# Mutating a minibinder against a bacterial transglutaminase-like domain-containing protein

Target sequence: MNDYLVSDTIVDWKAPEVRQKALDLTRSLAGDVDKARCLYEWVRDAIPHSNDVGMDVVTCTASGVLRHGTGICFAKSHLLAALLRAVGIPAGFCYQVLRLDPPVNNELVLHGFNCVYLATLNKWIRLDARGNTGSIDAQFSVEKEQLAFDMDPAAGEFIYETIFAAPVPSVVDKLRKYDSRKELWLDLPRAF

Starting binder sequence: GSSLLEELLALARAELAEALEKILAEVKKEETKEIAREVMERMRTVESVEEFKRLDEVVSHLVRLLREEDEELHKLLRRAYRRMYNYFMTQ

Predicted structure:
């Protein structure tokens, strides 16, 4: 559990702006379920996905996402984990392989989201704060998981069962390699 | 002549129409049926991104209604709509 509370150079929740945002959003909330829902919904709804709004900047660290106001799925998952950890809620990283934009772009790429430990319920739940656009309708739920993308095994799609305590290095490397989201989009991380 | 893009749009329309036919056959609330009929009508003729953005608002409403009413129809709509969304919004 301690590994899922760590602040580091990517999940940098000790940065004052990250810590302050987490406190501002949750100061009137008492329980971990309510805090997690609030932080999840804020990241999902208030931080637009860079591809959805045509922003070309590439963000990686939680503080960078907050400062620029945008990120792709991985970067948003870094911010959500940072906000959760800042208020003492263990948070990790989950990954899925999916078809990017079928049928227009049918390549298999990696998608990132979160897993959160709710101590009140003694339960890990998976959450996808990517942003709800088009066919995407991701929700906070302790009873029925509702991620951004349904898995289609016949299309080669699957979810990794591991809950990682840190963003996987191949994802971080790609986010650091490109200054342009358009360039990153042509070289998204793949299955590991 | 027909092009690859025209074929992709035709396939996306057919997939969404099939899903909407099942939704109309199975959904119980009249409000949801009315919205599904509106999507069926408009998706047949949409050709521009600007028109599509307006249709997308209606589809988003239908997605929210189905989330409350029927988990399987909700999944069906989201899967079937993905191709049309991608045709207009990710090129």
């Amino acid at each position: 559990m301690n590994d899922y509370l760590v602040s580091d150079t990517i999940v940098d929740w000790k940065a004052p702006e990250v810590r302050q945002k987490a406190l501002d959003l949750t100061r009137s909330l008492a329980g971990d379920v309510d805090k997690a829902r609030c932080l999840y919904e804020w990241v999902r709804d208030a931080i637009p996905h860079s591809n959805d709004v045509g922003m070309d900047v590439v963000t990686c660290t939680a503080s960078g996402v907050l400062r620029h106001g945008t990120g792709i799925c991985f970067a948003k998952s870094h911010l959500l984990a940072a906000l959760l950890r800042a208020v003492g809620i263990p948070a990790g990283f989950c990954y899925q392989v999916l078809r990017l934009d079928p049928p227009v772009n049918n390549e298999l790429v990696l998608h990132g989201f979160n897993c959160v430990y709710l101590a009140t319920l003694n339960k890990w739940i998976r959450l996808d704060a990517r942003g709800n656009t088009g066919s995407i309708d991701a929700q906070f739920s302790v009873e029925k998981e509702q991620l951004a993308f349904d898995m289609d095994p016949a299309a080669g799609e699957f979810i990794y069962e591991t809950i990682f305590a840190a963003p996987v290095p191949s994802v971080v490397d790609k986010l650091r390699k490109y200054d342009s989201r358009k360039e990153l989009w042509l070289d998204l991380p793949r299955a590991f | 002549g027909s092009s690859l893009l025209e074929e992709l749009l035709a396939l996306a329309r057919a997939e969404l129409a099939e899903a909407l036919e099942k939704i109309l056959a199975e959904v119980k609330k009249e409000e949801t049926k009315e919205i599904a009929r509106e999507v069926m009508e408009r998706m047949r003729t949409v050709e521009s991104v600007e028109e599509f953005k307006r249709l997308d608002e209606v589809v988003s409403h239908l997605v929210r209604l189905l989330r409350e009413e029927d988990e399987e129809l909700h999944k069906l709509l989201r899967r079937a709509y993905r191709r049309m969304y991608n045709y207009f919004m990710t090129q």

All structures and mutation effects described here came from a computational model's assessment of the interface, and none was measured.

## Step 1: L8I/N86D

With L8I/N86D, predicted binding was much weaker. In the starting binder, L8 on helix 1 lay against target P103, while N86 on helix 4 touched target D101 and hydrogen-bonded to the backbone of P102. The variant could not be placed reliably. Aspartate lacks asparagine's hydrogen-bond donor and may have been repelled by target D101, although L8I could also have contributed. The starting design remained the parent sequence.

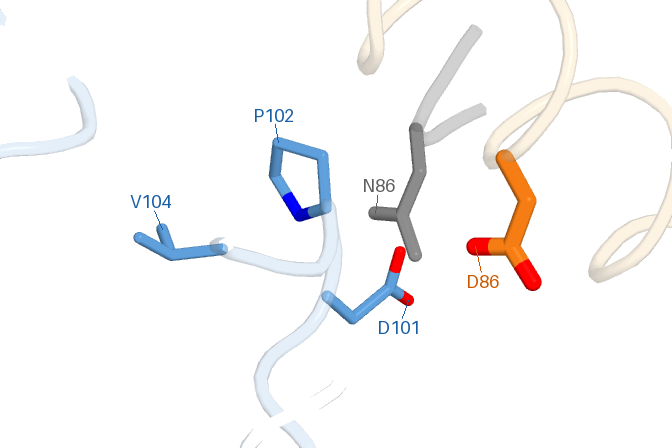
N86D near target D101, P102 and V104, with the old side chain in gray, the new one in orange and target residues in blue. The close-ups each come from a single predicted structure, whose polar contacts are dashed; the text goes by what most predictions agree on, which may be fewer bonds.

## Step 2: K75I/R82M

K75I/R82M was predicted to be strongly deleterious and was dropped. On helix 4, K75 had only grazed target D150. R82 had done much more, hydrogen-bonding to the target backbone at R99 and L100, resting against P102 and F149, and forming a salt bridge with E157. No dependable binding mode emerged for the variant. Methionine can replace neither the charge nor the hydrogen bonds, so R82M was the likelier cause.

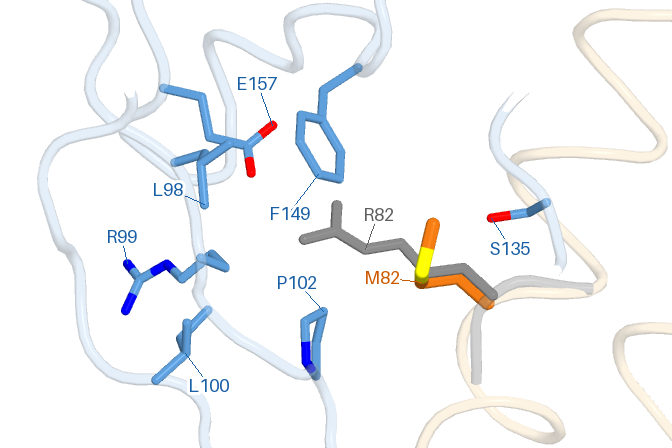
R82M, overlaid on the parent's pose, with target R99, L100, P102, F149 and E157.

## Step 3: R67N/Y81D

The R67N/Y81D pair was computed to be unfavorable. R67 on helix 3 had formed a salt bridge with target D137 and touched Q139, whereas the shorter, neutral asparagine only brushed D137 and Q146. On helix 4, Y81 had covered target G134 and S135, and the aspartate instead hydrogen-bonded to S135. The binder shifted, losing contact with target P102 and P103. The new hydrogen bonding apparently did not offset these losses, and the parent sequence was kept.

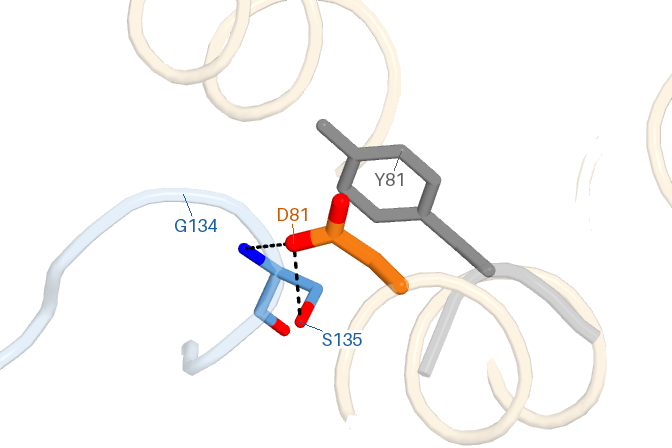
Y81D beside target G134 and S135.

## Step 4: H74F/R79K

Predicted binding became far weaker with H74F/R79K, so neither mutation was retained. Both sit on helix 4, where H74 had hydrogen-bonded to target D137 and R79 had lain just within reach of target D150. The variant's placement was uncertain. Since lysine preserved the positive charge, the more plausible problem was phenylalanine, which offers a carboxylate no hydrogen bond.

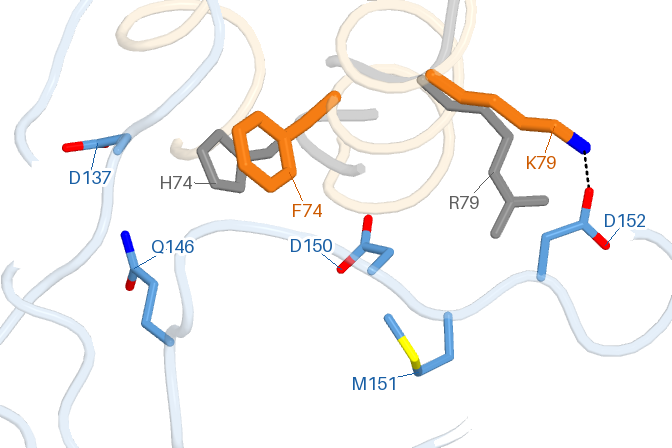
H74F/R79K with target D137, Q146, D150, M151 and D152.

## Step 5: Y81K/Q91H

Y81K/Q91H was computed to be highly unfavorable and was discarded. The mutations replaced the ring lying over target G134 and S135 and the binder's terminal glutamine, which had touched target V104. The model found no convincing complex. A long, charged lysine may have suited that small, uncharged patch poorly, but its effect could not be separated from that of Q91H.

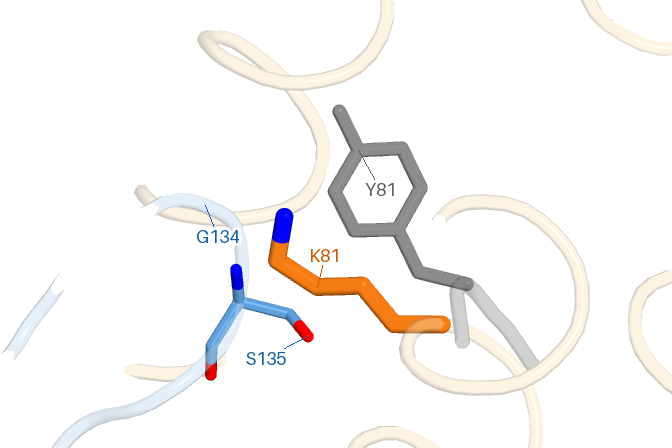
Y81K next to target G134 and S135.

## Step 6: H74R/T90A

H74R/T90A was predicted to be severely deleterious, leaving the parent sequence unchanged. H74 had hydrogen-bonded to target D137, and T90, in the binder's tail, had rested against target D101. Arginine could in principle pair with D137, yet no reliable complex formed. It may have been too long for the site, or the loss of the threonine contact may have mattered.

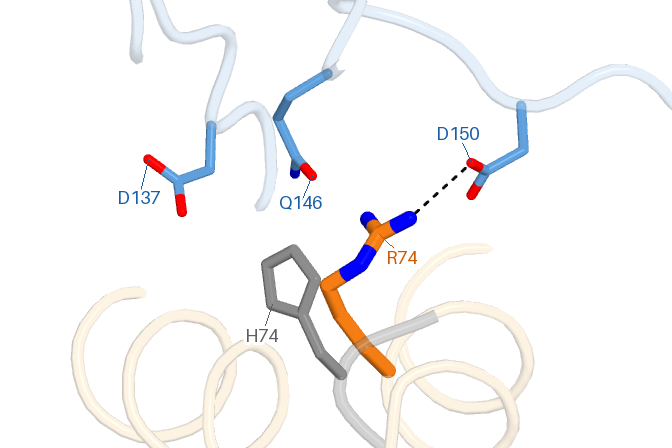
H74R with target D137, Q146 and D150.

## Step 7: L8K/R78V

For L8K/R78V, predicted binding was again much weaker, and the pair was set aside. R78 on helix 4 had run past target S135 to form a salt bridge with D150, which a short, nonpolar valine cannot do. L8K also put a charge beside target P103. Either could have explained why the variant had no well-defined position on the target.

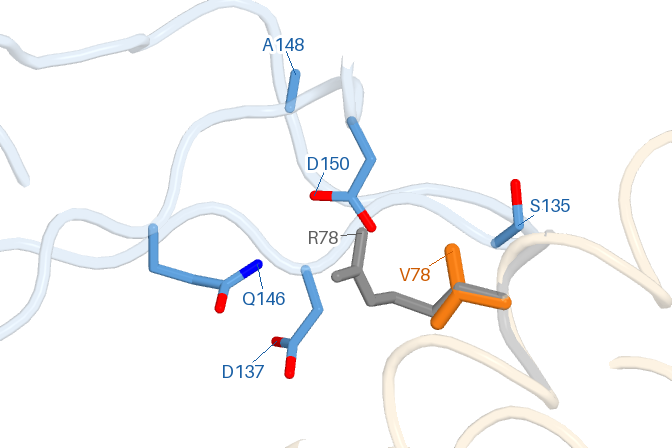
R78V, overlaid on the parent's pose, with target S135, D137, Q146 and D150.

## Step 8: A25R/N86G

A25R/N86G proved strongly unfavorable in the computation and was not kept. Position 25 on helix 1 made no consistent target contact with either side chain. G86 gave up the asparagine's contact with target D101 and its hydrogen bond to P102, and only skimmed P103. Binder D56 and R78 gained hydrogen bonds to the target's T133–S135 stretch, but R82 left target P102 and Y85 left G134. Together with step 1, this suggested that the N86 amide helped hold this pose, though neither step isolated it.

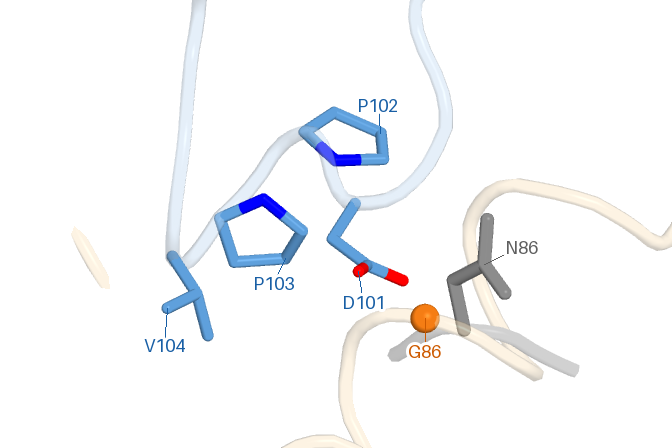
N86G with target D101, P102, P103 and V104.

## Step 9: Y81H

Y81H was predicted to be neutral. Histidine kept the contacts with target G134 and S135 and added a hydrogen bond to S135. The binder shifted so that D56 and V59 reached target G134 and L8 met V104, while contacts with P102 and P103 were lost. These changes seemed to cancel, indicating that tyrosine was not essential here. The parent sequence kept Y81.

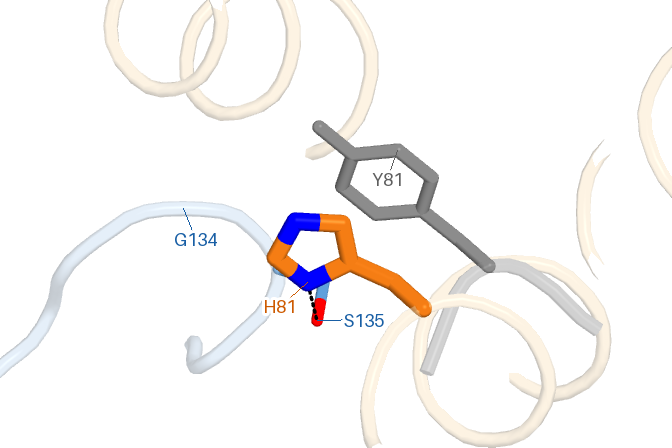
Y81H beside target G134 and S135.

## Step 10: R79E/Y87S

R79E/Y87S made predicted binding far weaker and was rejected. Both helix 4 residues had been peripheral, R79 near target D150 and Y87 near target V104, yet the variant lacked a trustworthy pose. Those slight contacts did not explain so large an effect, but repulsion between the new glutamate and D150 was a plausible contributor.

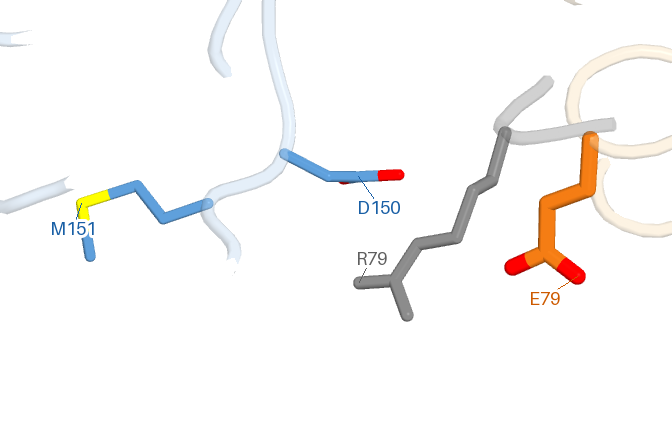
R79E near target D150 and M151.

## Step 11: L8P/S60A

L8P/S60A was predicted to be highly deleterious, and the parent sequence stood. P8 no longer made the leucine's contact with target P103, while position 60 on helix 3 remained in faint contact with target G134. Proline lacks the backbone NH needed within a helix, so it may have disturbed helix 1. The loss of the serine hydroxyl could also have played a part.

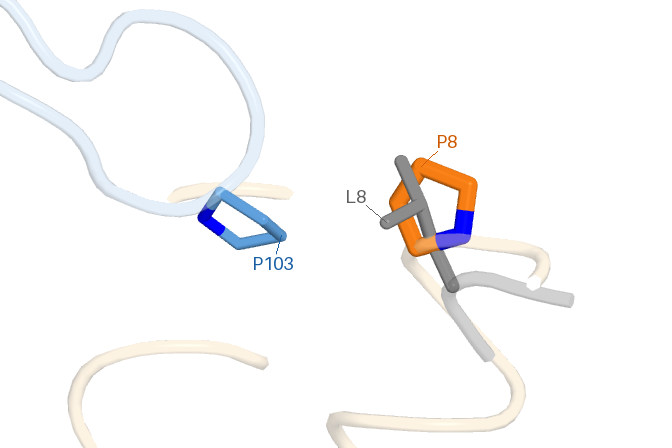
L8P near target P103.

## Step 12: V63T/H74Q

With V63T/H74Q, predicted binding was stronger. V63 on helix 3 had simply rested against target D137. Threonine, similar in shape but bearing a hydroxyl, kept that contact, reached S135 and hydrogen-bonded to the backbone of G134. Q74 preserved the histidine's hydrogen bond to target D137 and added one to Q146.

The binder shifted, bringing D56 and V59 onto target G134 and L8 onto V104, while R67, R82 and R83 lost contact with target Q139, P102 and P103, respectively. Modestly sized polar groups appeared to suit this surface, although the credit could not be divided between the mutations. The variant became the parent sequence.

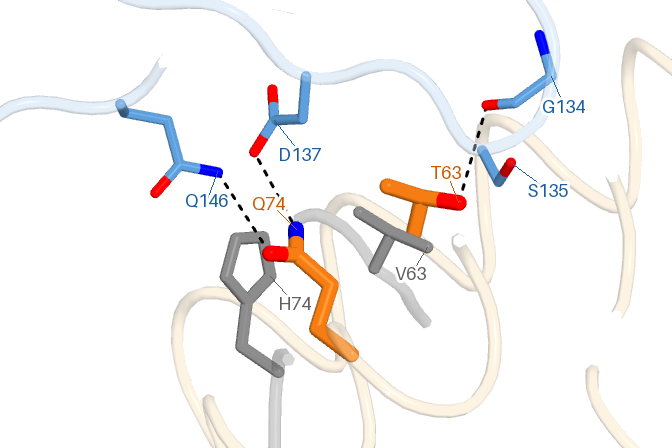
V63T/H74Q with target G134, S135, D137 and Q146.

## Step 13: R79D

R79D alone was computed to be very unfavorable and was dropped. In the new parent sequence, R79 hovered at the edge of target D150, M151 and D152. With aspartate there, the model could not settle on a complex. As in step 10, a negative charge near this acidic patch was the likely problem, suggesting that charge mattered even where direct contact was slight.

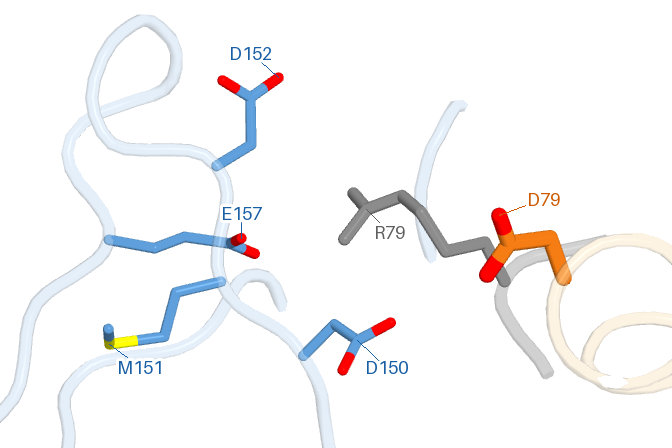
R79D with target D150, M151, D152 and E157.

## Step 14: L8A

L8A was predicted to be beneficial and entered the parent sequence. Leucine had touched target P103 and V104, whereas alanine touched only P103, so the contacts did not explain the gain. Alanine is small and favors helices, and may have let helix 1 sit more easily beside the target loop. That would fit the poorer results with isoleucine, lysine and proline, though each came with a second mutation.

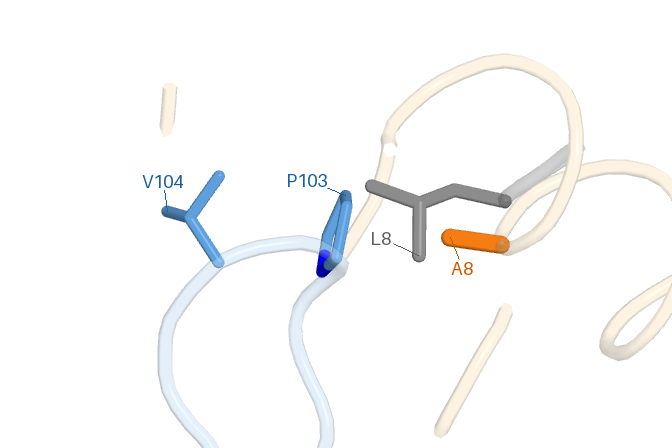
L8A beside target P103 and V104.

## Step 15: L5A/T90D

Predicted binding was much weaker for L5A/T90D, which was not carried forward. Alanine lost the faint contact between L5 on helix 1 and target V104. T90 by now lay against target W185, and aspartate kept that contact while adding a hydrogen bond to N51. Binder R79 lost contact with target D152. These changes did not clearly account for the drop. Placing a charge against tryptophan may have been costly, or L5 may have supported the binder's fold.

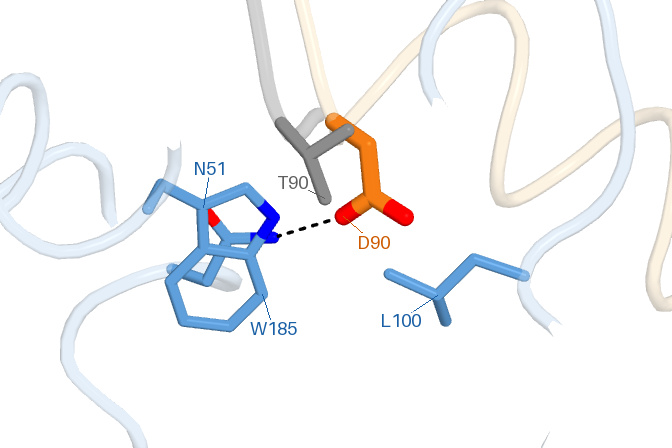
T90D with target N51, L100 and W185.

## Step 16: V59T/Y81G

V59T/Y81G was computed to be favorable and was adopted. On helix 3, T59 kept the valine's contacts with target G134 and S135, while G81 left only a trace of the tyrosine's contact with that loop. Binder R79 gained a salt bridge with target D150 and left D152, R78 moved from target S135 to Q146, and K75 lost contact with D150. Removing the ring may have let helix 4 settle against the acidic patch, but V59T could equally have contributed.

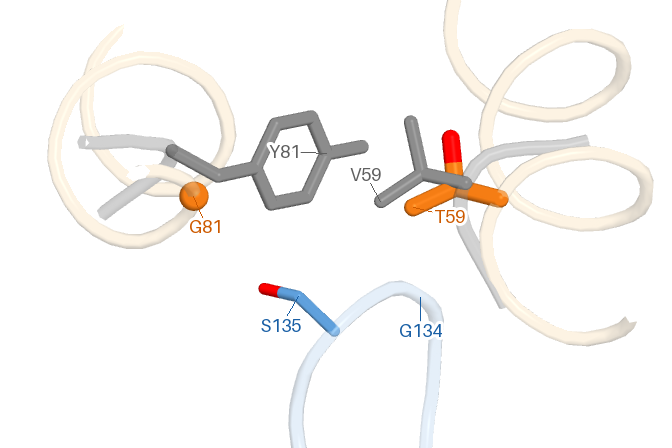
V59T/Y81G beside target G134 and S135.

## The final design

The best design carried L8A/V59T/V63T/H74Q/Y81G. Its predicted binding was far stronger than that of the starting binder, and its interface was modelled with confidence.

Final binder sequence: GSSLLEEALALARAELAEALEKILAEVKKEETKEIAREVMERMRTVESVEEFKRLDEVTSHLTRLLREEDEELQKLLRRAGRRMYNYFMTQ

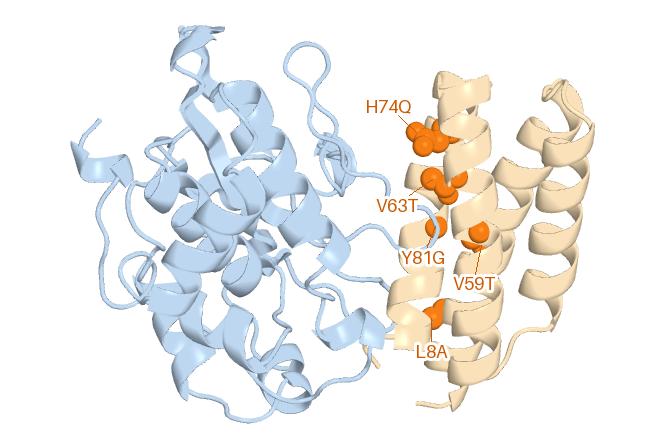
The final complex, with the target in pale blue, the binder in pale orange and the side chains that differ from the start as orange spheres.

## What the predictions favored against this target

The predictions favored compact polar side chains along the target's T133–D137 loop. Binder D56 hydrogen-bonded to T133 and the G134 backbone, T59 and S60 lay against the loop, T63 hydrogen-bonded to G134, and Q74 to D137.

Complementary charges surrounded this region. Binder R67 paired with target D137, R78 and R79 with D150, R82 with E157, and E71 with K144. R82 also reached the target's R99 backbone and F149. Toward the binder's end, Y85 hydrogen-bonded to target D52 and R130, M89 touched D52, and T90 rested against W185. Binder positions 8 and 81 did not need bulk.

The clearest thing to avoid was an acidic residue at binder position 79. Paired mutations also argued, less directly, against removing R67, R78 or R82, replacing N86 or T90, placing phenylalanine or arginine at 74, putting a charge at 81, or introducing proline into helix 1.